Target, a bacterial antibiotic biosynthesis monooxygenase: MIARTWNGRVPAHHADGFERHLLATGVAEAARLAGYAGAQILRDEANGHVEFRLITYWDDWAAIRRFAGEELTAAVLYPGDEAYELIPGTTVRHHLVSFGHPLTERPDAA

Starting minibinder, 84 residues: MKDLRSVFVRFLSYLKKNGMRTYFDQLIDAASNAGKTEEGEKEYRSTLISYLRYFKRKNGLKYIPTKFSREDLALFREELRKSQ

Backbone model:
């Protein structure tokens, strides 16, 4: 299993809108592909911006190539990203997942 | 679009005409670092590919190259310099 990590930041007032956009574009496209194994979106706020980290999980490199094409380290960017004043990471990092513990679902989460 | 130089010229013109300053500045920064290290060259290649894919999707283009030789990257650097 391979983790693919993308980073980008938006002004804080665009954070919720951008997350919905990210779910509808990058996450949705990835989730339709064979070998997709899941995703996480992480946030960190600093200096009036929210920094997003999108981690997608893939069975193998062939699965990632189906999503990202031949240049694996190139980020996939989408029309509409600019409406949120996105400062995108244009490169991504890949890591072999050597150990994982499944996240526990919390019944009282809203 | 019939050749790579024409694709690059149209792409850079698109960025300027549509006020895509962030994307344009990141390309300038990536290009400035490209000749310094192998990591800088990889970052430049990845940045160009990311934004050309965006350009393709935004404009409904059928084809944009996804592999670039060192000569191709040098060509884009030249066109980027001219567009500044």
């Amino acid at each position: 299993m391979i983790a693919r990590t993308w980073n980008g930041r938006v002004p804080a007032h665009h954070a919720d809108g951008f997350e919905r956009h990210l779910l509808a574009t990058g996450v949705a496209e990835a989730a339709r592909l064979a070998g997709y194994a899941g995703a996480q979106i992480l946030r960190d706020e600093a200096n009036g911006h929210v920094e997003f980290r999108l981690i997608t999980y893939w069975d193998d490199w062939a699965a990632i190539r189906r999503f990202a094409g031949e240049e694996l380290t190139a980020a996939v960017l989408y029309p509409g990203d600019e409406a949120y004043e996105l400062i995108p990471g244009t490169t991504v990092r890949h890591h072999l997942v050597s150990f994982g513990h499944p996240l526990t679902e919390r019944p009282d989460a809203a | 679009m019939k050749d790579l130089r024409s694709v690059f010229v149209r792409f850079l013109s698109y960025l300027k005409k549509n006020g895509m300053r962030t994307y344009f500045d990141q390309l300038i920064d990536a290009a400035s670092n490209a000749g310094k290290t192998e990591e800088g060259e990889k970052e430049y290649r990845s940045t160009l590919i990311s934004y050309l894919r965006y350009f393709k999707r935004k404009n409904g283009l059928k084809y944009i190259p996804t592999k670039f030789s060192r000569e191709d990257l040098a060509l884009f650097r030249e066109e980027l310099r001219k567009s500044q």

The site consists mostly of target loop residues between Glu71 and Thr91, along with helical residues such as Glu29, Ala68 and Glu82. It offers acidic side chains, exposed backbone and nonpolar patches, which the binder meets mainly with helices 2 and 3. Every structure and binding outcome here is a computed prediction, and none comes from an experiment. Each variant is built from and compared with the best design so far, called the reference.

## Variant 1: M20R and T47L

Q: I'm worried M20R with T47L might wreck predicted binding. Should I be?

A: Yes, binding is predicted to worsen, and the starting design remains the reference. There, binder loop residue Met20 rests against target Glu82, while Thr47 on binder helix 3 hydrogen-bonds to target Thr90. Leucine cannot make that bond, but the variant has no reliable placement on the target, and neither change can be blamed alone.

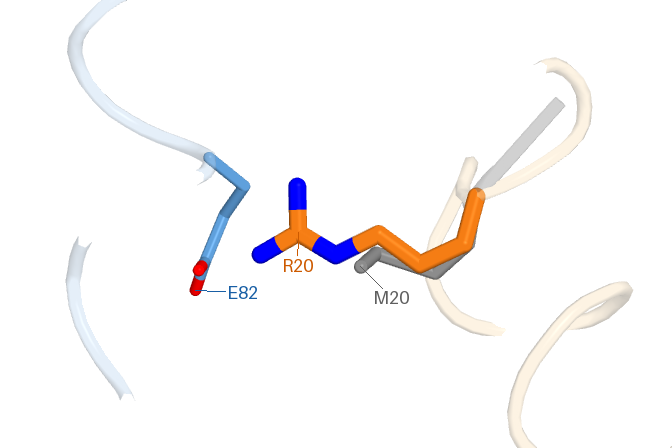
M20R overlaid on the reference pose, with the old side chain gray, the new one orange and target Glu82 blue. Each close-up shows one of several predicted models, with close polar atoms joined by dashes; the discussion ignores those that don't recur across predictions.

## Variant 2: K58S

Q: Is the K58S variant predicted to bind less well than the reference?

A: No, it is predicted to bind better, so K58S is carried forward. Lys58 on binder helix 3 lies against target Pro79 and forms a salt bridge with target Glu82. Serine only grazes that proline, and binder Tyr54 loses contact with it. These losses do not explain the gain, though an exposed salt bridge often contributes little because water competes for both charges.

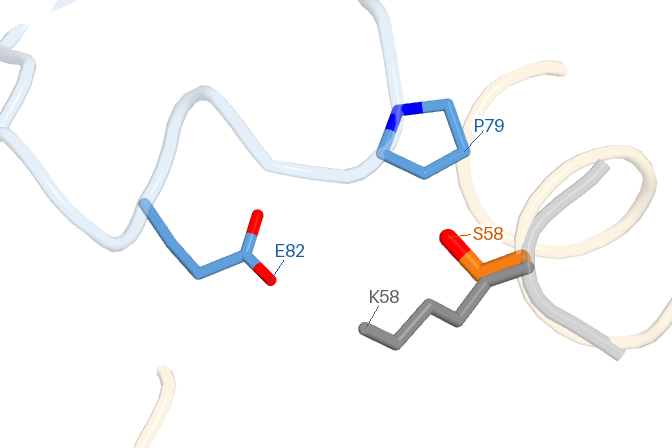
K58S beside target Pro79 and Glu82.

## Variant 3: S32E and R57K

Q: Which tag fits the prediction for S32E with R57K: better, worse or tie?

A: Worse, by a wide margin, and neither change is kept. Ser32 on binder helix 2 has no lasting target contact, whereas Arg57 on helix 3 pairs with target Glu29 and leans on target Tyr78 and Pro79. The variant cannot be placed with confidence. Lysine keeps the charge but lacks arginine's broad, flat tip, which may matter here, although S32E could also contribute.

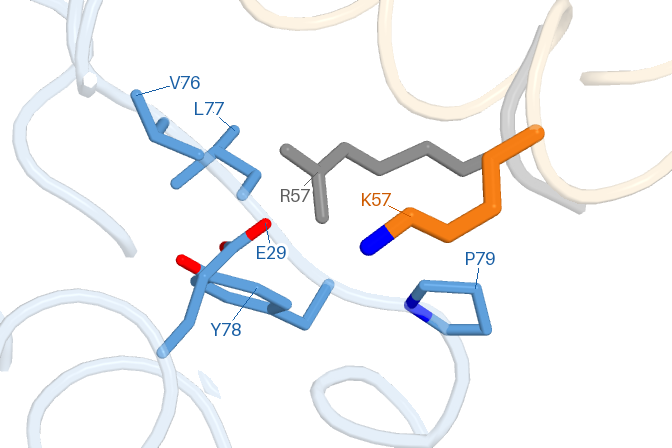
R57K overlaid on the reference pose, near target Glu29, Tyr78 and Pro79.

## Variant 4: I49H

Q: Before I put I49H on the order sheet, is it expected to hurt binding?

A: No, it is predicted to be essentially neutral, and the reference stands. On binder helix 3, histidine touches target Glu71 and Ala74 just as isoleucine does. Binder Arg53 gains nonpolar contact with target Ala68 and Val76, while binder Arg57 loses target Tyr78. The position seems to accept a more polar side chain.

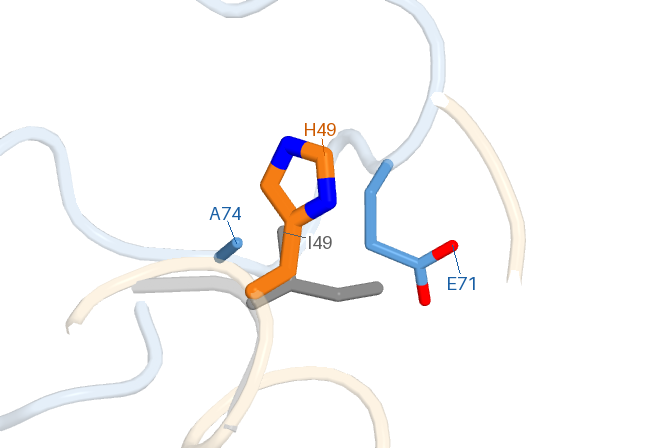
I49H beside target Glu71 and Ala74.

## Variant 5: Q26N

Q: Judge the Q26N variant: does predicted binding drop?

A: Yes, predicted binding drops sharply, so glutamine stays. Gln26 on binder helix 2 hydrogen-bonds to the backbone of target Pro88. Asparagine carries the same amide on a chain one carbon shorter and may not reach that far. This is an inference, since the variant yields no dependable bound arrangement.

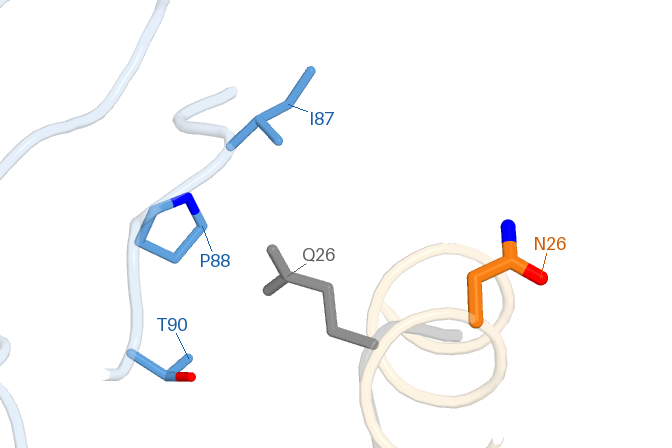
Q26N with target Ile87, Pro88 and Thr90.

## Variant 6: S46A and I49H

Q: Should I worry that S46A with I49H might spoil predicted binding?

A: No, the pair is expected to enhance it, and both changes enter the reference. On binder helix 3, Ala46 gives up serine's hydrogen bond to target Thr73 but still touches target Ala74. Binder His49 keeps isoleucine's partners, and binder Arg53 picks up target Val76. Because I49H alone ties, the gain points to S46A, at least alongside histidine. Alanine's preference for helices may outweigh the lost bond.

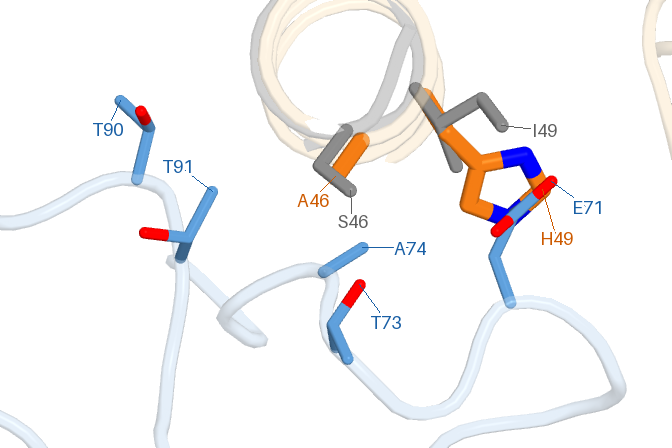
S46A and I49H near target Glu71, Thr73 and Ala74.

## Variant 7: T22V

Q: Does the T22V variant bind less well than the reference in the model?

A: No, it is predicted to bind about as well, and the reference keeps threonine. On binder helix 2, either side chain sits against target Ile87. Valine has a similar shape with a methyl replacing the hydroxyl, so that hydroxyl appears dispensable. Elsewhere, binder Arg53 loses touch with target Val76.

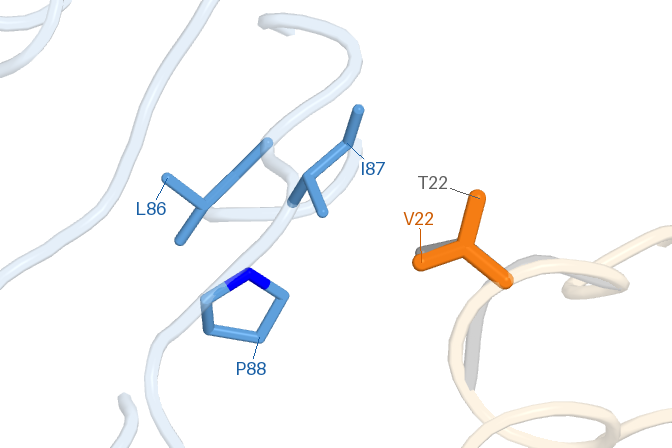
T22V beside target Leu86, Ile87 and Pro88.

## Variant 8: Y51D and R57V

Q: Better, worse or tie: what is the prediction for Y51D with R57V?

A: Far worse, and both changes are discarded. On the reference's helix 3, Tyr51 covers target Leu77 and Thr90, while Arg57 forms a salt bridge with target Glu29 and touches target Pro79. Aspartate would bring charge to a largely nonpolar patch, and valine cannot pair with glutamate. Either could be costly, but no trustworthy complex emerges, and their effects cannot be separated.

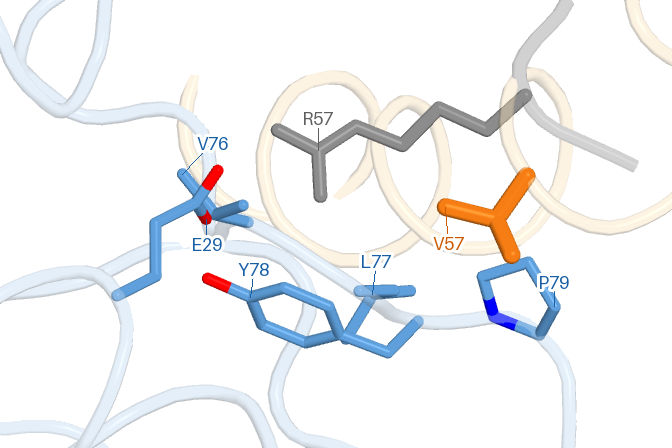
R57V overlaid on the reference pose, near target Glu29, Leu77 and Pro79.

## Variant 9: T47E

Q: Before I order T47E, tell me: does it hurt predicted binding?

A: Yes, predicted binding suffers greatly, so threonine stays. On binder helix 3, glutamate still touches and hydrogen-bonds to target Thr90, so the contacts do not account for the loss. A longer, negatively charged side chain may be poorly suited to this spot on an already acidic site.

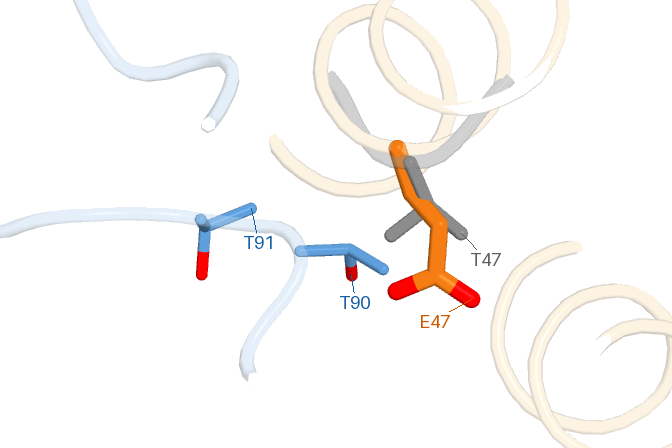
T47E beside target Thr90 and Thr91.

## Variant 10: Q26T and S58I

Q: Judge Q26T with S58I: does modelled binding drop?

A: Yes, it falls steeply in the model, and the reference is unchanged. Binder Thr26 lacks glutamine's bond to the target Pro88 backbone and merely brushes target Thr90. Binder Ile58 meets target Pro79 more fully than serine does, but binder Arg57 loses that proline and binder His49 loses target Ala74. Shortening position 26 is a plausible cause given Q26N, though S58I may share the blame.

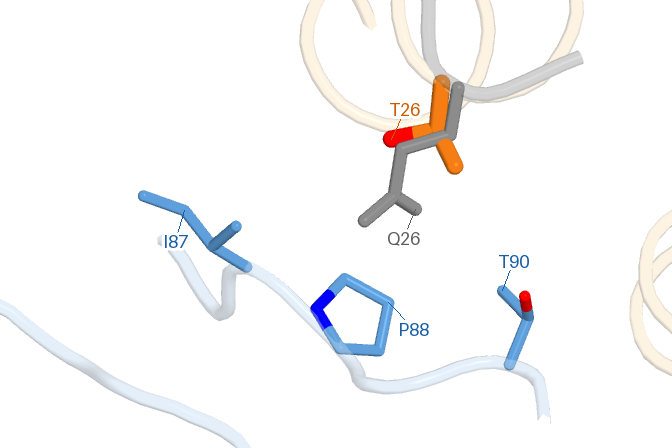
Q26T with target Ile87, Pro88 and Thr90.

## Variant 11: Y54A

Q: I'm worried Y54A might damage predicted binding. Should I be?

A: Yes, binding is predicted to worsen greatly, and tyrosine is retained. Tyr54 on binder helix 3 lies against target Leu77 and Tyr78 and hydrogen-bonds to target Glu82. Alanine keeps only the leucine contact. Binder Ser50 now reaches that leucine too, while binder His49 loses target Ala74. The ring, its hydroxyl or both appear to be needed.

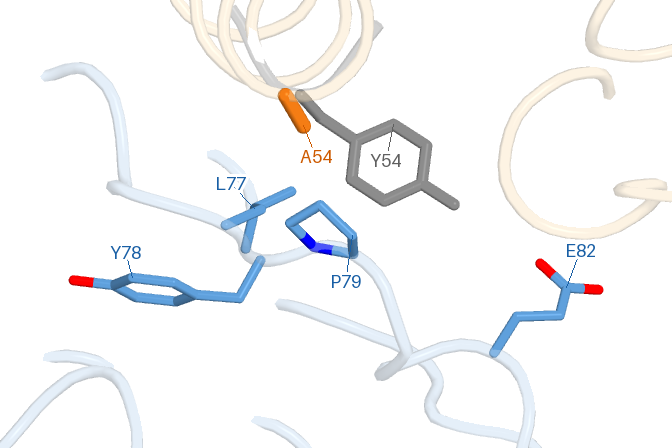
Y54A among target Leu77, Tyr78, Pro79 and Glu82.

## Variant 12: T22V and S50A

Q: Is T22V with S50A expected to bind less well than the reference?

A: No, it is expected to bind better, and both changes are carried forward. Binder Val22 keeps the contact with target Ile87. On binder helix 3, Ala50 nestles against target Ala75 where serine bonds to its backbone, and binder Arg53 loses target Val76. Since T22V alone ties, S50A probably drives the gain in this pairing, perhaps through a close nonpolar fit or a steadier helix.

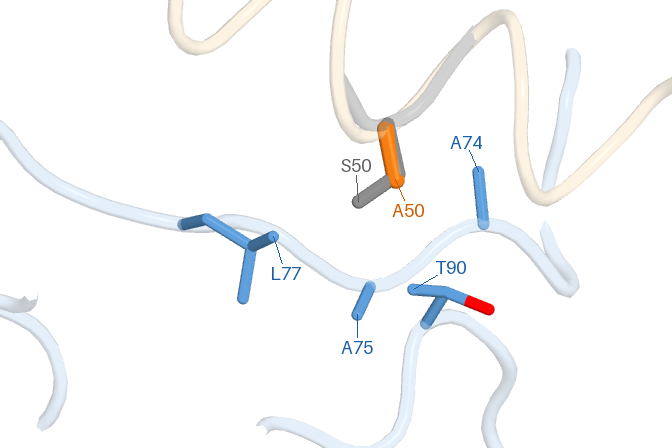
S50A near target Ala74, Ala75, Leu77 and Thr90.

## Variant 13: V22Y and Y23F

Q: How would you tag the prediction for V22Y with Y23F: better, worse or tie?

A: Worse, so neither change is kept. On binder helix 2, position 22 still meets target Ile87 and position 23 still meets target Pro88, though binder His49 loses target Ala74. Added bulk at 22 or the missing hydroxyl at 23 could be responsible, and the contacts do not settle which.

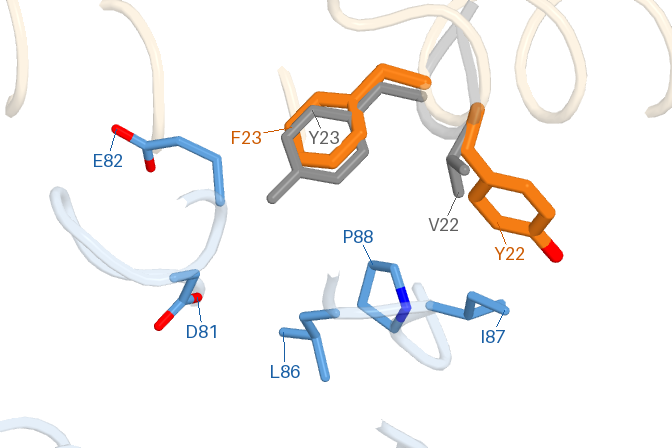
V22Y and Y23F near target Glu82, Ile87 and Pro88.

## Variant 14: M20L

Q: Before M20L goes on the order sheet, is it predicted to hurt binding?

A: No, it is actually predicted to help, and it joins the reference. In the binder loop, leucine rests against target Glu82 as methionine does. Binder Arg53 regains target Val76, while binder Tyr51 loses contact with target Pro88. This exchange offers no clear explanation, though the less flexible leucine may cost less to hold in place.

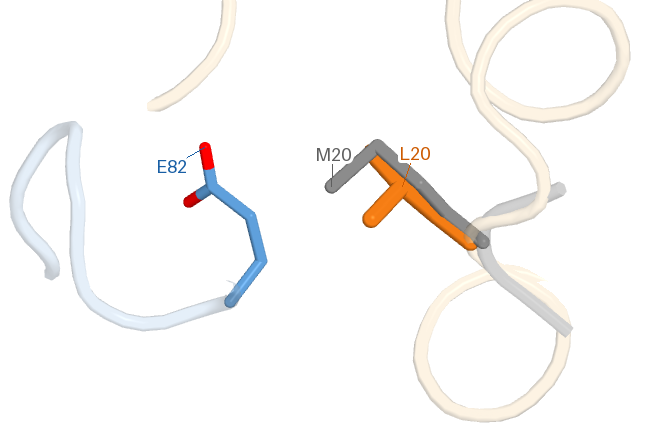
M20L beside target Glu82.

## Variant 15: T37S

Q: Judge the T37S variant: does computed binding drop?

A: No, computed binding holds steady, and the reference stands. Position 37 lies in a binder loop, where neither threonine nor serine makes lasting contact with the target. Removing a methyl there presumably leaves the interface undisturbed.

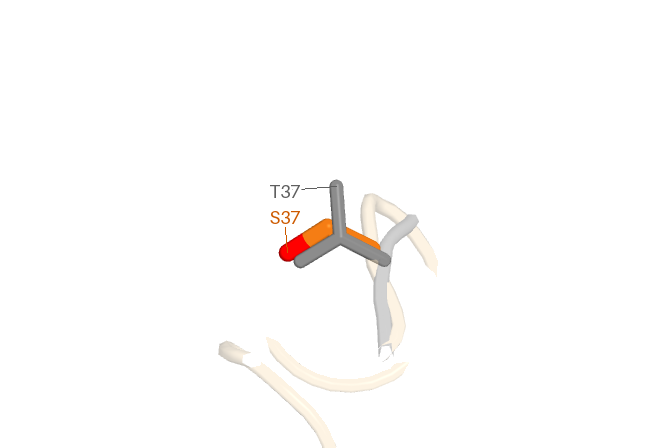
T37S, with no target residue close enough to draw.

## Variant 16: I28V and T66K

Q: Should I worry that I28V with T66K might wreck predicted binding?

A: No, the pair seems to leave predicted binding alone, and it is not adopted. Position 28 on binder helix 2 has no persistent target contact before or after. In a binder loop, Lys66 just reaches target Glu70, where threonine has no steady partner. The opposite charges apparently meet too lightly to matter.

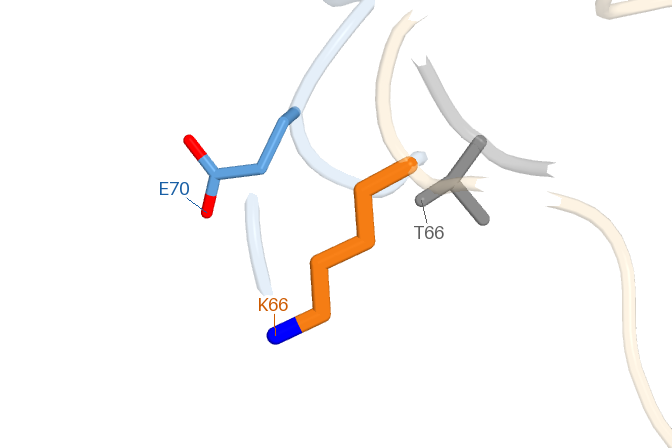
T66K near target Glu70.

## What this target wants

The best design overall: MKDLRSVFVRFLSYLKKNGLRVYFDQLIDAASNAGKTEEGEKEYRATLHAYLRYFKRSNGLKYIPTKFSREDLALFREELRKSQ

It carries M20L, T22V, S46A, I49H, S50A and K58S. It is predicted to bind far better than the starting design, and its interface is modelled with confidence.

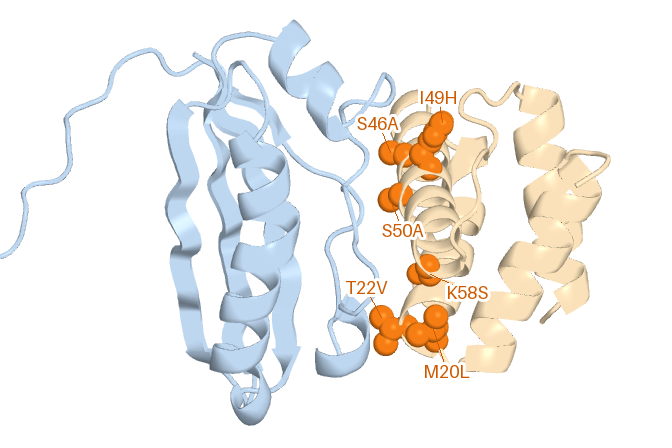
The whole final complex, with the target pale blue, the binder pale orange and side chains that differ from the start as orange spheres.

The clearest predicted preferences are for binder Gln26, long enough to bond to the target Pro88 backbone, binder Thr47, small and neutral against target Thr90, and binder Tyr54, spanning target Leu77, Tyr78 and Glu82. Binder Tyr51 over target Leu77 and binder Arg57 paired with target Glu29 also look worth keeping, though they are only changed in double variants. Binder Arg45 and Arg53 contact the target too, but are never varied.

Around these residues, the predictions favor alanine at binder positions 46 and 50, facing the target's own alanines, leucine at 20 and serine at 58. Position 22 accepts threonine or valine, and 49 accepts isoleucine or histidine. They argue against shortening Gln26, placing glutamate at 47 or stripping the ring from 54, and against pairing tyrosine at 22 with phenylalanine at 23. Overall, they favor a binder that keeps its polar bonds at 26, 47 and 54 while giving up those at 46, 50 and 58 for smaller side chains.